The binder, an antibody Fv, covers a patch of a bacterial ASCH domain-containing protein where a strand runs through a short loop into a helix. The helix carries acidic and small nonpolar side chains, and neighbouring helical turns and a loop complete the surface.

Target sequence: MRVMRIRRPSYDAIMAGQKTLEVRVGYDHIKRYQGGEVIQLETSGASATLRIKAIRTYANFEEMLAVEEWQKIAPDAGDASTALRLIREIYPPEKEALGVYVFEVEPVTD

Starting design: VH: EVQLVESGGGVVQPGRSLRLSCAASGFTYKVYGLHWVRQAPGRGLEWVAVIYIVVGSTHYVDSVKGRFTISRDNSKNTLYLQMNSLRAEDTAVYFCASAHRKRDITEIYWGQGTLVTVSS VL: DIQMTQSPSSLSASVGDRVTITCRASQSVIEHLNWYQQKPGKAPNLLIFAASNLQSGVPSRFSGSGSGTEFTLTISSLQPEDFAAYYCLQYKSYPYTFGQGTRLEIK

Backbone model:
Amino acid sequence: MRVMRIRRPSYDAIMAGQKTLEVRVGYDHIKRYQGGEVIQLETSGASATLRIKAIRTYANFEEMLAVEEWQKIAPDAGDASTALRLIREIYPPEKEALGVYVFEVEPVTD
Amino acid sequence: EVQLVESGGGVVQPGRSLRLSCAASGFTYKVYGLHWVRQAPGRGLEWVAVIYIVVGSTHYVDSVKGRFTISRDNSKNTLYLQMNSLRAEDTAVYFCASAHRKRDITEIYWGQGTLVTVSS
Amino acid sequence: DIQMTQSPSSLSASVGDRVTITCRASQSVIEHLNWYQQKPGKAPNLLIFAASNLQSGVPSRFSGSGSGTEFTLTISSLQPEDFAAYYCLQYKSYPYTFGQGTRLEIK
């Protein structure tokens, strides 16, 4: 079972059901995930088991936000332009150029 | 049925301005990316500009930066291209194109084109 | 800018032939590449999106393959209505760029 590390606010938003979409860039380890895969989501002091429902790819964050609901990516952003700015603060242009990966996730229930 | 209709083309002298319009109709779902693409007579296609509706960002080919402005009026469902300081090399048929995504399917709709001729 | 180079620039072929058009990118576009068909006096039509996905309503004789820097459009059995110009487009990086085009003539 692969482990995905995430920052605590995003972890909390996923577990609260507010965030269902996790955005990454095309590092080699990101490319290895597959749709349907069950993963361990980890943060400082917490972990959970999730299913990757789907993985969608885009050339850049603008094309991603033209399709995906920004509210499910960054629920506290307030609008799509802010969500874009926040994502680009995490990933500078050379990282965005690796390609954009959207993981649609859900908690695993017994 | 999605329809895109360009207008505003014509013959103008170098250094003048034109404003192209693309009226869009028949949309029952979100339109996420709006593009202008041009084709000089007897030549290939050249991408010119895009506007993304949700984030409002724009991008241009280098040859038109500072001279052309892409914009939209969502209340009229209309895409514009303001073309200033026109040059002979801007002579082309200008197409608007609308990129749509439904699930994992990409659809692109094109207008019929409007001719811009820049000559003295 | 990413340069897209198509080959051949023009091609004559007979009905029933298998036709292959190649597009090379100056740097990787991953799979962010479309193929378009354009008939004289008309707007382009999307044939293939994301390198290999056949657009709805496009005949199954059209196919696309490739990733990274080399892409191929194939028409498995050429028909008279396939007389047209063909263009690839990369949408990986701005500015988006088309290949210079391939003119396909039917004998």

Every structure here is a prediction, and every outcome is computed from the modelled interface rather than measured. Residues are numbered sequentially along each chain, not by an antibody numbering scheme.

At the start, heavy-chain Tyr52, Ser57 and His59 in CDR-H2 and light-chain Tyr94 and Tyr96 in CDR-L3 hydrogen-bond to the target's helical Glu62 or Glu63. Heavy-chain Tyr32 lies against target Ala66 and Val67, and heavy-chain Val55 against Leu65, Ala80 and Leu84. Heavy-chain Arg101 and light-chain His32 both meet target Tyr58, while light-chain Lys92 bonds to the backbone of target Ala97.

Q: Round 1 makes heavy-chain Arg101→Tyr/Asp104→Gly in CDR-H3. How does it compare with the start?

A: The pair ranks worse, so the start remains the running best. Arg101 lies against target Tyr58 and Val67, and Asp104 just grazes target Arg56. The variant has no reliable pose, so its contacts are unknown. Tyrosine may fit less well than a long, flexible arginine, or glycine may loosen the loop, but the two effects cannot be separated.

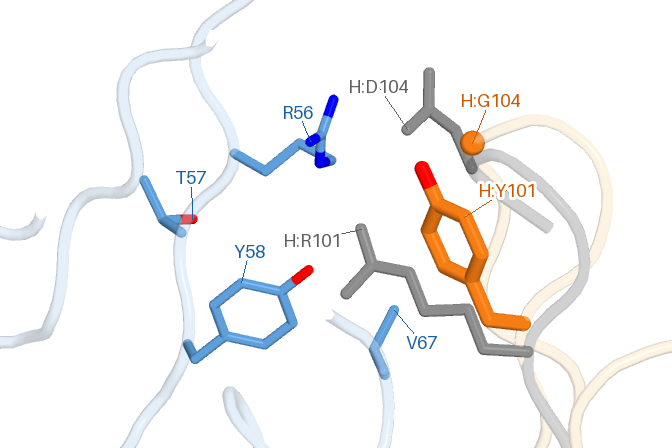
Heavy-chain Arg101→Tyr/Asp104→Gly beside target Arg56, Thr57, Tyr58 and Val67, with old side chains in gray, new ones in orange and target residues in blue. Throughout, dashed lines are the polar contacts of just the one model drawn; the text counts only contacts that most of the models share.

Q: What does light-chain His32→Thr, in CDR-L1, do in round 2?

A: The modelled interaction gets weaker, and the mutation is dropped. The histidine ring rests on target Tyr58 and Ala59, where the strand turns into a loop. With threonine, the binder cannot be placed with confidence. A short, branched side chain probably cannot cover the same surface.

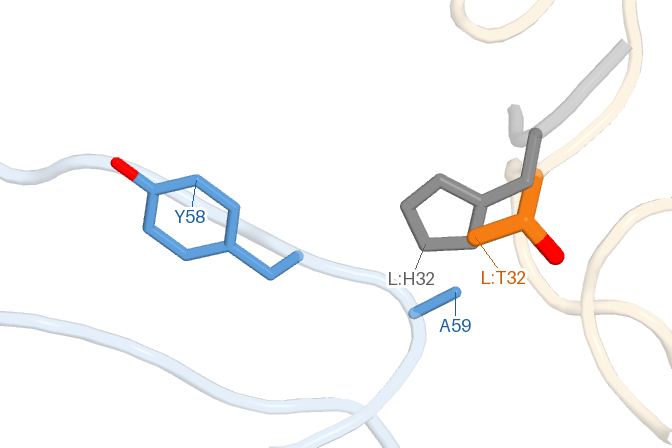
Light-chain His32→Thr near target Tyr58 and Ala59.

Q: Round 3 tries light-chain Lys92→Tyr in CDR-L3. What follows?

A: It ranks lower, and Lys92 stays. The lysine position hydrogen-bonds to the backbone of target Ala97, whereas the tyrosine variant yields no trustworthy complex. A slender, flexible side chain may suit this spot better than a rigid ring.

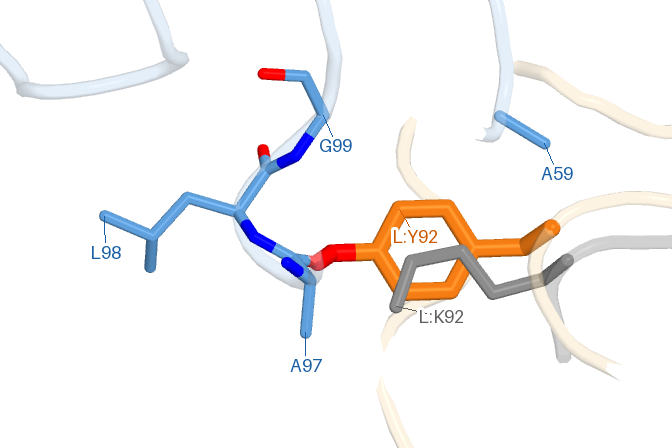
Light-chain Lys92→Tyr with target Ala59, Ala97, Leu98 and Gly99.

Q: How does light-chain His32→Phe fare in round 4?

A: It ranks far higher and becomes the running best. Phenylalanine keeps histidine's contacts with target Tyr58 and Ala59 and extends them to Thr57 and Gly99. Next door, light-chain Glu31 gains a hydrogen bond to target Thr57. Glycine and alanine leave backbone exposed, and a broad nonpolar ring can plausibly lie flat there without burying polar atoms of its own.

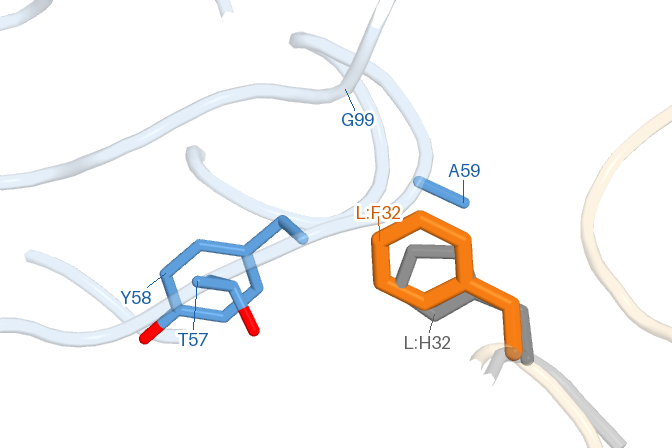
Light-chain His32→Phe with target Thr57, Tyr58, Ala59 and Gly99.

Q: Round 5 adds heavy-chain Ser57→Gln, in CDR-H2, to the Phe32 design. What is the result?

A: The mutation is expected to hurt a great deal and is not kept. Serine hydrogen-bonds to target Glu62, while glutamine only leans against it. Glutamine can donate hydrogen bonds too, but its longer side chain seems to put the donor in the wrong place for this carboxylate.

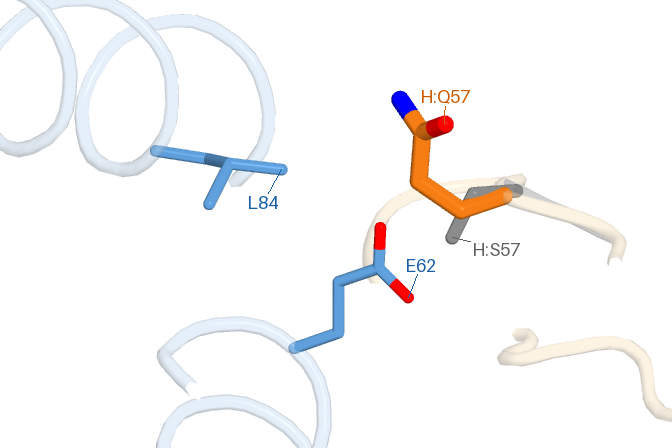
Heavy-chain Ser57→Gln near target Glu62 and Leu84.

Q: And light-chain Phe32→Val, in round 6?

A: Valine ranks far below the running best, so Phe32 remains. The ring spans target Thr57, Tyr58, Ala59 and Gly99, and without it no dependable pose emerges. Valine is nonpolar as well, but probably too short to reach across this patch.

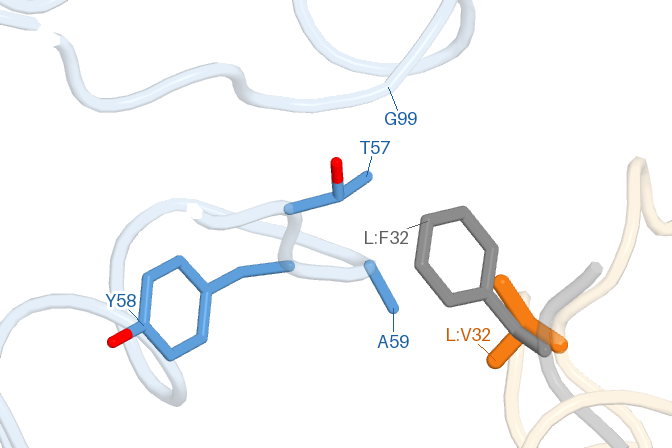
Light-chain Phe32→Val with target Thr57, Tyr58, Ala59 and Gly99.

Q: Round 7 combines heavy-chain Ser57→Tyr/light-chain Tyr94→Asn. Where does the pair land?

A: The modelled interaction gets much weaker, and both mutations are discarded. In the running best, Ser57 bonds to target Glu62, and Tyr94 only brushes target Asn60, Glu62 and Glu63. The variant's placement is too uncertain to read. A bulky ring may crowd the space that serine fits, though the change at position 94 could also be responsible.

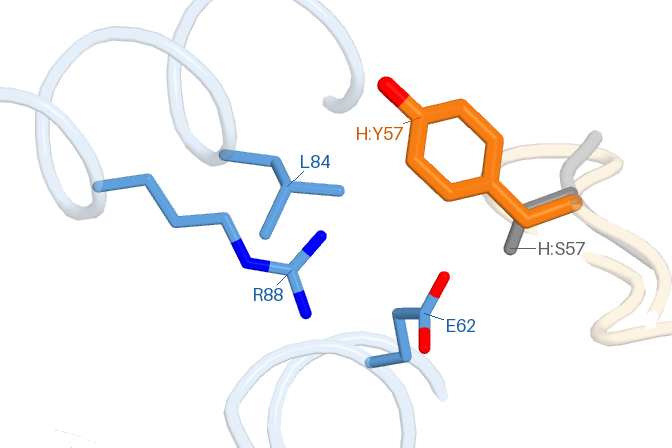
Heavy-chain Ser57→Tyr near target Glu62, Leu84 and Arg88.

Q: What happens with heavy-chain Ser57→Thr in round 8?

A: The ranking is essentially unchanged, and the running best keeps its serine. Threonine makes the same hydrogen bond to target Glu62. Both side chains hold a hydroxyl at the same distance from the backbone, which suggests that this short reach is what matters and that an extra methyl group is tolerated.

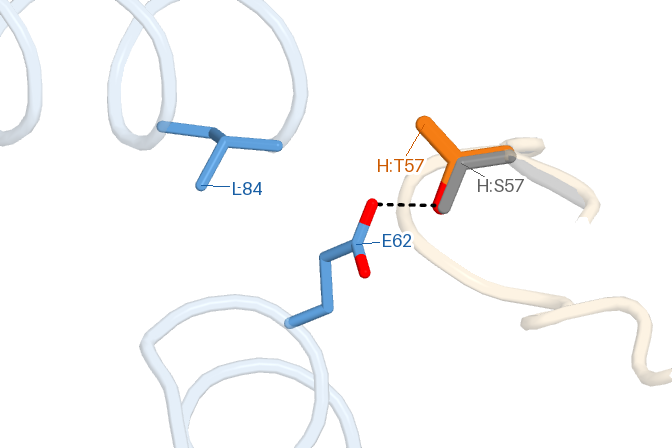
Heavy-chain Ser57→Thr near target Glu62 and Leu84.

Q: Round 9 tests light-chain Phe32→Ile. How does it rank?

A: Far worse, which leaves Phe32 in place. The ring's contacts with target Thr57, Tyr58, Ala59 and Gly99 give way to a complex that cannot be modelled confidently. Isoleucine is larger than valine and strongly hydrophobic, so hydrophobicity alone seems insufficient. Like valine and threonine, it branches near the backbone and offers no flat face.

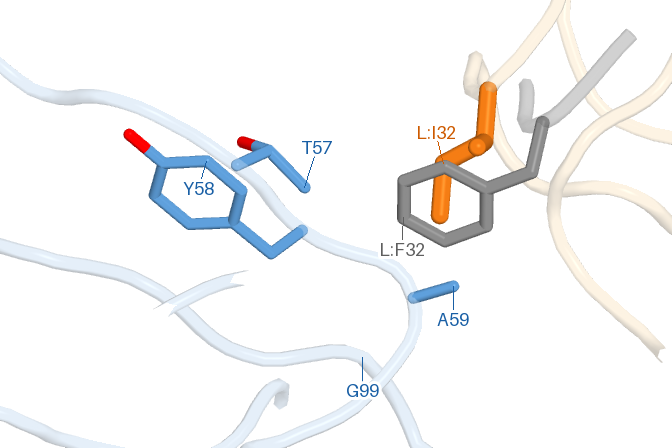
Light-chain Phe32→Ile with target Thr57, Tyr58, Ala59 and Gly99.

Q: In round 10, heavy-chain Glu107→Lys reverses a charge in CDR-H3. What is the effect?

A: It is expected to help, and Lys107 joins Phe32 in the running best. Neither glutamate nor lysine touches the target consistently, so direct contacts do not explain the gain. Elsewhere, light-chain Tyr91 settles against target Ala59, heavy-chain His59 loses its packing on target Glu62, and heavy-chain Asp104 comes near the similarly charged target Glu104. Lysine might adjust the loop's shape or better complement an acidic surface from a distance, but both ideas are conjecture.

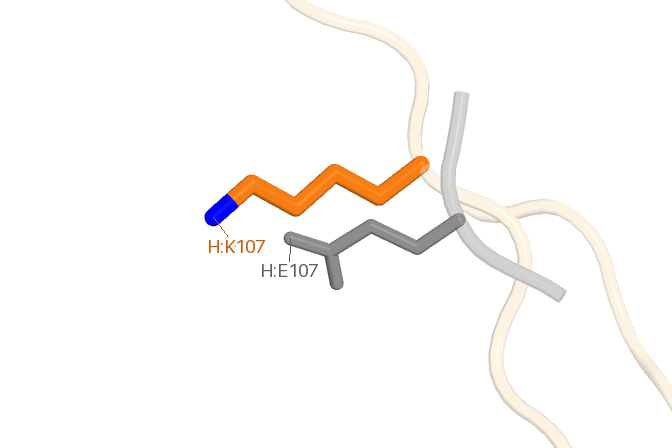
Heavy-chain Glu107→Lys, with no target residue close enough to be drawn.

Q: Round 11 makes heavy-chain Tyr52→Asn/Ser57→Gly, both in CDR-H2. What comes of it?

A: This variant ranks much lower and is set aside. Tyr52 lies along target Glu62, Glu63 and Ala66 and hydrogen-bonds to Glu63, while Ser57 bonds to Glu62. No convincing pose is found after the change. Asparagine lacks tyrosine's reach and glycine has no hydroxyl, so the hold on the acidic helix probably suffers, though neither mutation can be singled out.

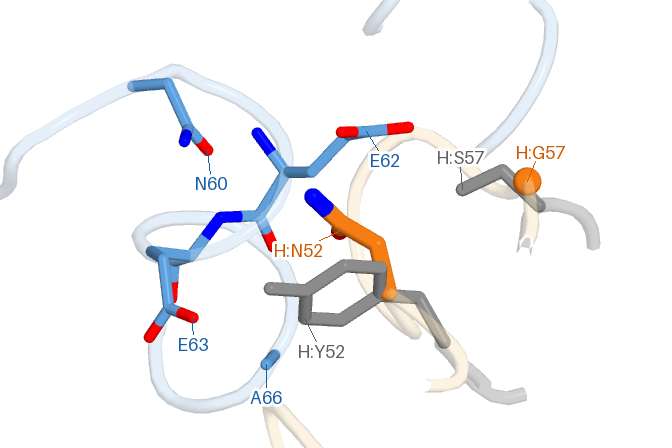
Heavy-chain Tyr52→Asn/Ser57→Gly, laid onto the earlier design's pose, with target Asn60, Glu62, Glu63 and Ala66.

Q: How does light-chain Phe32→Met perform in round 12?

A: The modelled interaction gets far weaker, so phenylalanine is retained. Methionine still reaches target Tyr58, Ala59 and Gly99 but misses Thr57, and light-chain Tyr96 gains packing against target Glu63. That modest shift does not fully account for so large a drop. A flexible chain likely covers the patch less snugly than a rigid ring.

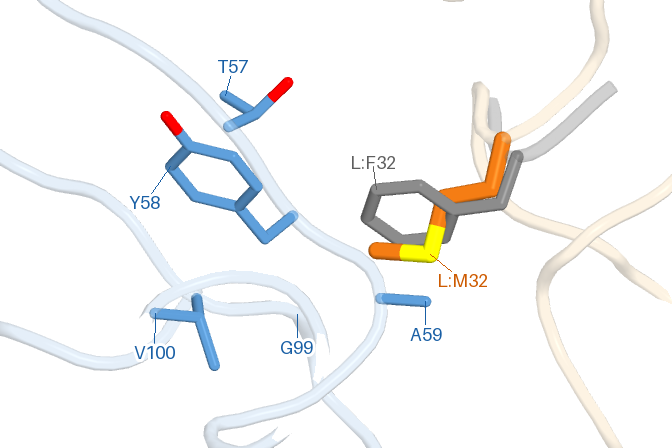
Light-chain Phe32→Met with target Thr57, Tyr58, Ala59, Gly99 and Val100.

Q: Round 13 makes light-chain Phe32→His, the starting residue, now alongside heavy-chain Lys107. What is the outcome?

A: Histidine ranks far lower and is not carried forward. Of the surface under the phenylalanine, it covers only target Ala59, losing Thr57, Tyr58 and Gly99. Heavy-chain His59 regains its packing on target Glu62, which evidently does not compensate. This mirrors round 4 and suggests that a smaller, more polar ring is a poor substitute.

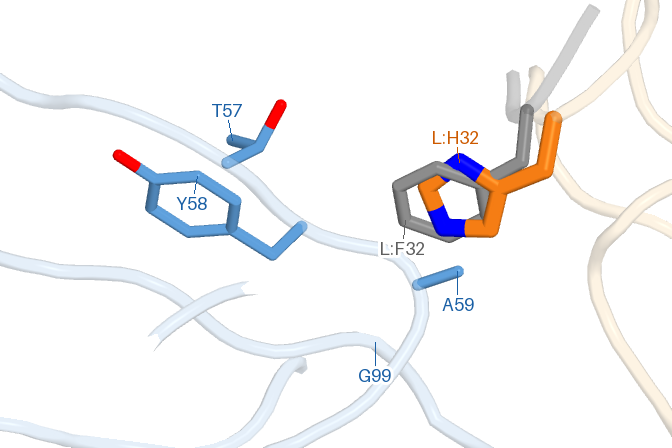
Light-chain Phe32→His with target Thr57, Tyr58, Ala59 and Gly99.

Q: Round 14 pairs heavy-chain Ala99→Pro/light-chain Ile30→Leu, in CDR-H3 and CDR-L1. How do they do?

A: The modelled interaction gets stronger, and both mutations enter the running best. Ala99 hardly reaches target Val67, whereas proline packs against it. Leu30 rests on target Leu98, as isoleucine does. In addition, light-chain Glu31 gains a hydrogen bond to target Tyr101, and light-chain Tyr96 packs against target Glu63. Proline may supply nonpolar contact while stiffening the base of its loop, but the gain belongs to the pair.

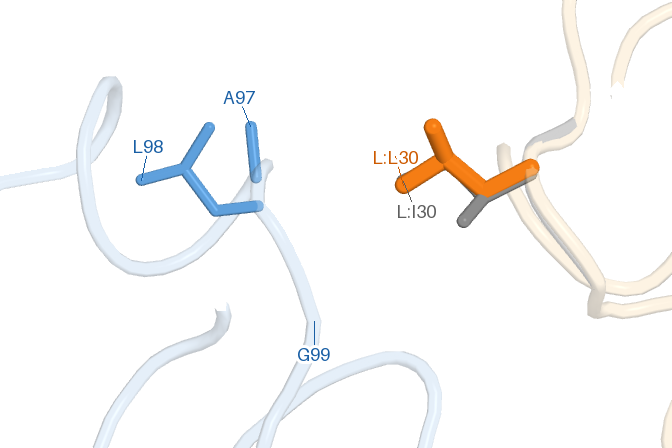
Light-chain Ile30→Leu near target Ala97, Leu98 and Gly99.

Q: What does light-chain Phe32→Tyr bring in round 15?

A: It ranks worse, and the running best stands. Tyrosine keeps the contacts with target Tyr58, Ala59 and Gly99 and adds a hydrogen bond to the Tyr58 backbone, but no longer packs on Thr57. Heavy-chain Val55 also gains a backbone hydrogen bond with target Ser81. The hydroxyl may shift the ring or be costly to strip of water. Added hydrogen bonds do not guarantee a better prediction.

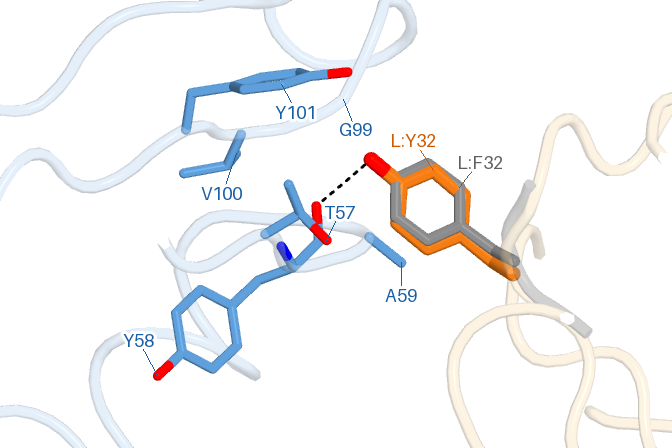
Light-chain Phe32→Tyr with target Thr57, Tyr58, Ala59, Gly99, Val100 and Tyr101.

Q: Round 16 tries heavy-chain Pro99→Ile. How does it compare?

A: Isoleucine is expected to hurt, so proline stays. The packing on target Val67 disappears, and isoleucine finds no lasting contact in its place. Heavy-chain Arg101 stops packing on target Arg56, and the like-charge approaches between those arginines and between heavy-chain Asp104 and target Glu104 are lost. Heavy-chain Val55 gains a backbone bond with target Ser81. Since the larger side chain touches less, proline's effect on loop shape may matter more than bulk.

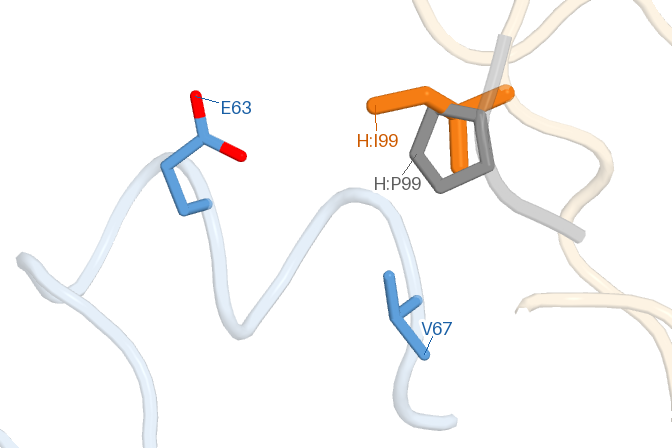
Heavy-chain Pro99→Ile near target Glu63 and Val67.

Q: In round 17, what is the effect of heavy-chain Pro99→Ala/Thr106→Ile?

A: The pair ranks lower, and neither mutation is kept. Pro99 packs on target Val67 and Thr106 skims it, but neither replacement holds a contact. Heavy-chain Arg101 moves from target Arg56 to Tyr58, and heavy-chain Val54 leaves target Ala80. Heavy-chain Tyr32 gains contact with target Val67, and light-chain Glu31 bonds to target Thr57. The result fits a role for proline, although Ile106 may contribute to the loss.

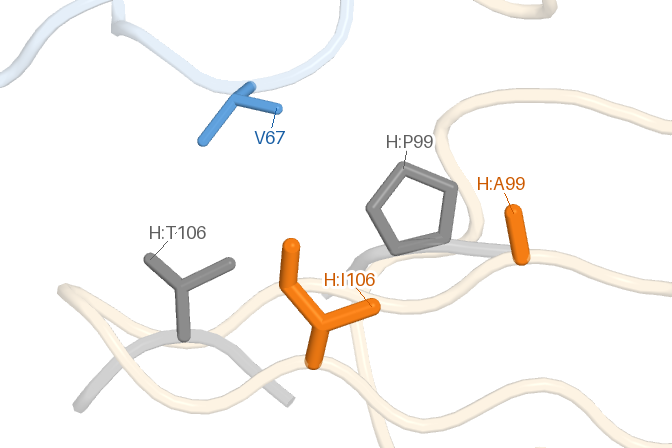
Heavy-chain Pro99→Ala/Thr106→Ile near target Val67.

The best design overall comes from round 14, carrying heavy-chain Ala99→Pro/Glu107→Lys and light-chain Ile30→Leu/His32→Phe. It ranks far better than the start, and its interface is predicted with confidence.

Final design: VH: EVQLVESGGGVVQPGRSLRLSCAASGFTYKVYGLHWVRQAPGRGLEWVAVIYIVVGSTHYVDSVKGRFTISRDNSKNTLYLQMNSLRAEDTAVYFCASPHRKRDITKIYWGQGTLVTVSS VL: DIQMTQSPSSLSASVGDRVTITCRASQSVLEFLNWYQQKPGKAPNLLIFAASNLQSGVPSRFSGSGSGTEFTLTISSLQPEDFAAYYCLQYKSYPYTFGQGTRLEIK

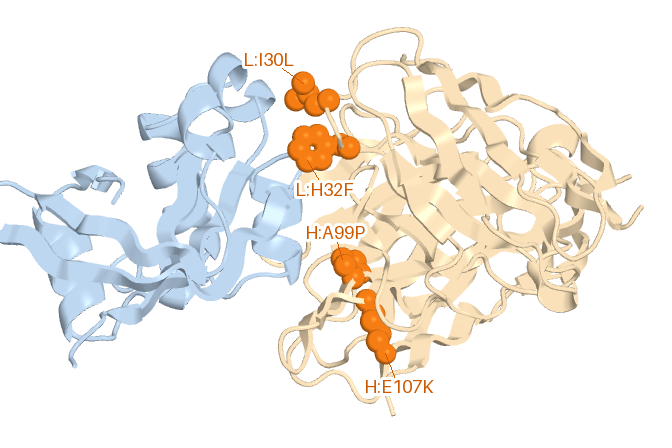
The whole final complex, with the target in pale blue, the binder in pale orange and side chains that differ from the start as orange spheres.

Against this target, the predictions most clearly favor a large, flat, nonpolar ring at light-chain position 32, covering target Thr57, Tyr58, Ala59 and Gly99. Phenylalanine ranks best there, tyrosine lower, and branched, flexible or smaller polar side chains are best avoided.

They also favor well-placed hydrogen-bond donors facing the acidic helix. Heavy-chain position 57 suits a short hydroxyl, serine or threonine, which joins heavy-chain His59 at target Glu62, while heavy-chain Tyr52 and light-chain Tyr96 engage Glu63. Glutamine at position 57 fares badly, as do paired mutations that remove its hydroxyl.

Around these contacts, the models prefer heavy-chain Pro99 against target Val67, light-chain Lys92 over tyrosine beside target Ala97, and lysine over glutamate at heavy-chain position 107, for reasons the contacts leave open. Light-chain Leu30 on target Leu98 and heavy-chain Val54 and Val55 on target Ala80 and Leu84 complete the nonpolar rim, though their individual contributions to predicted binding are untested.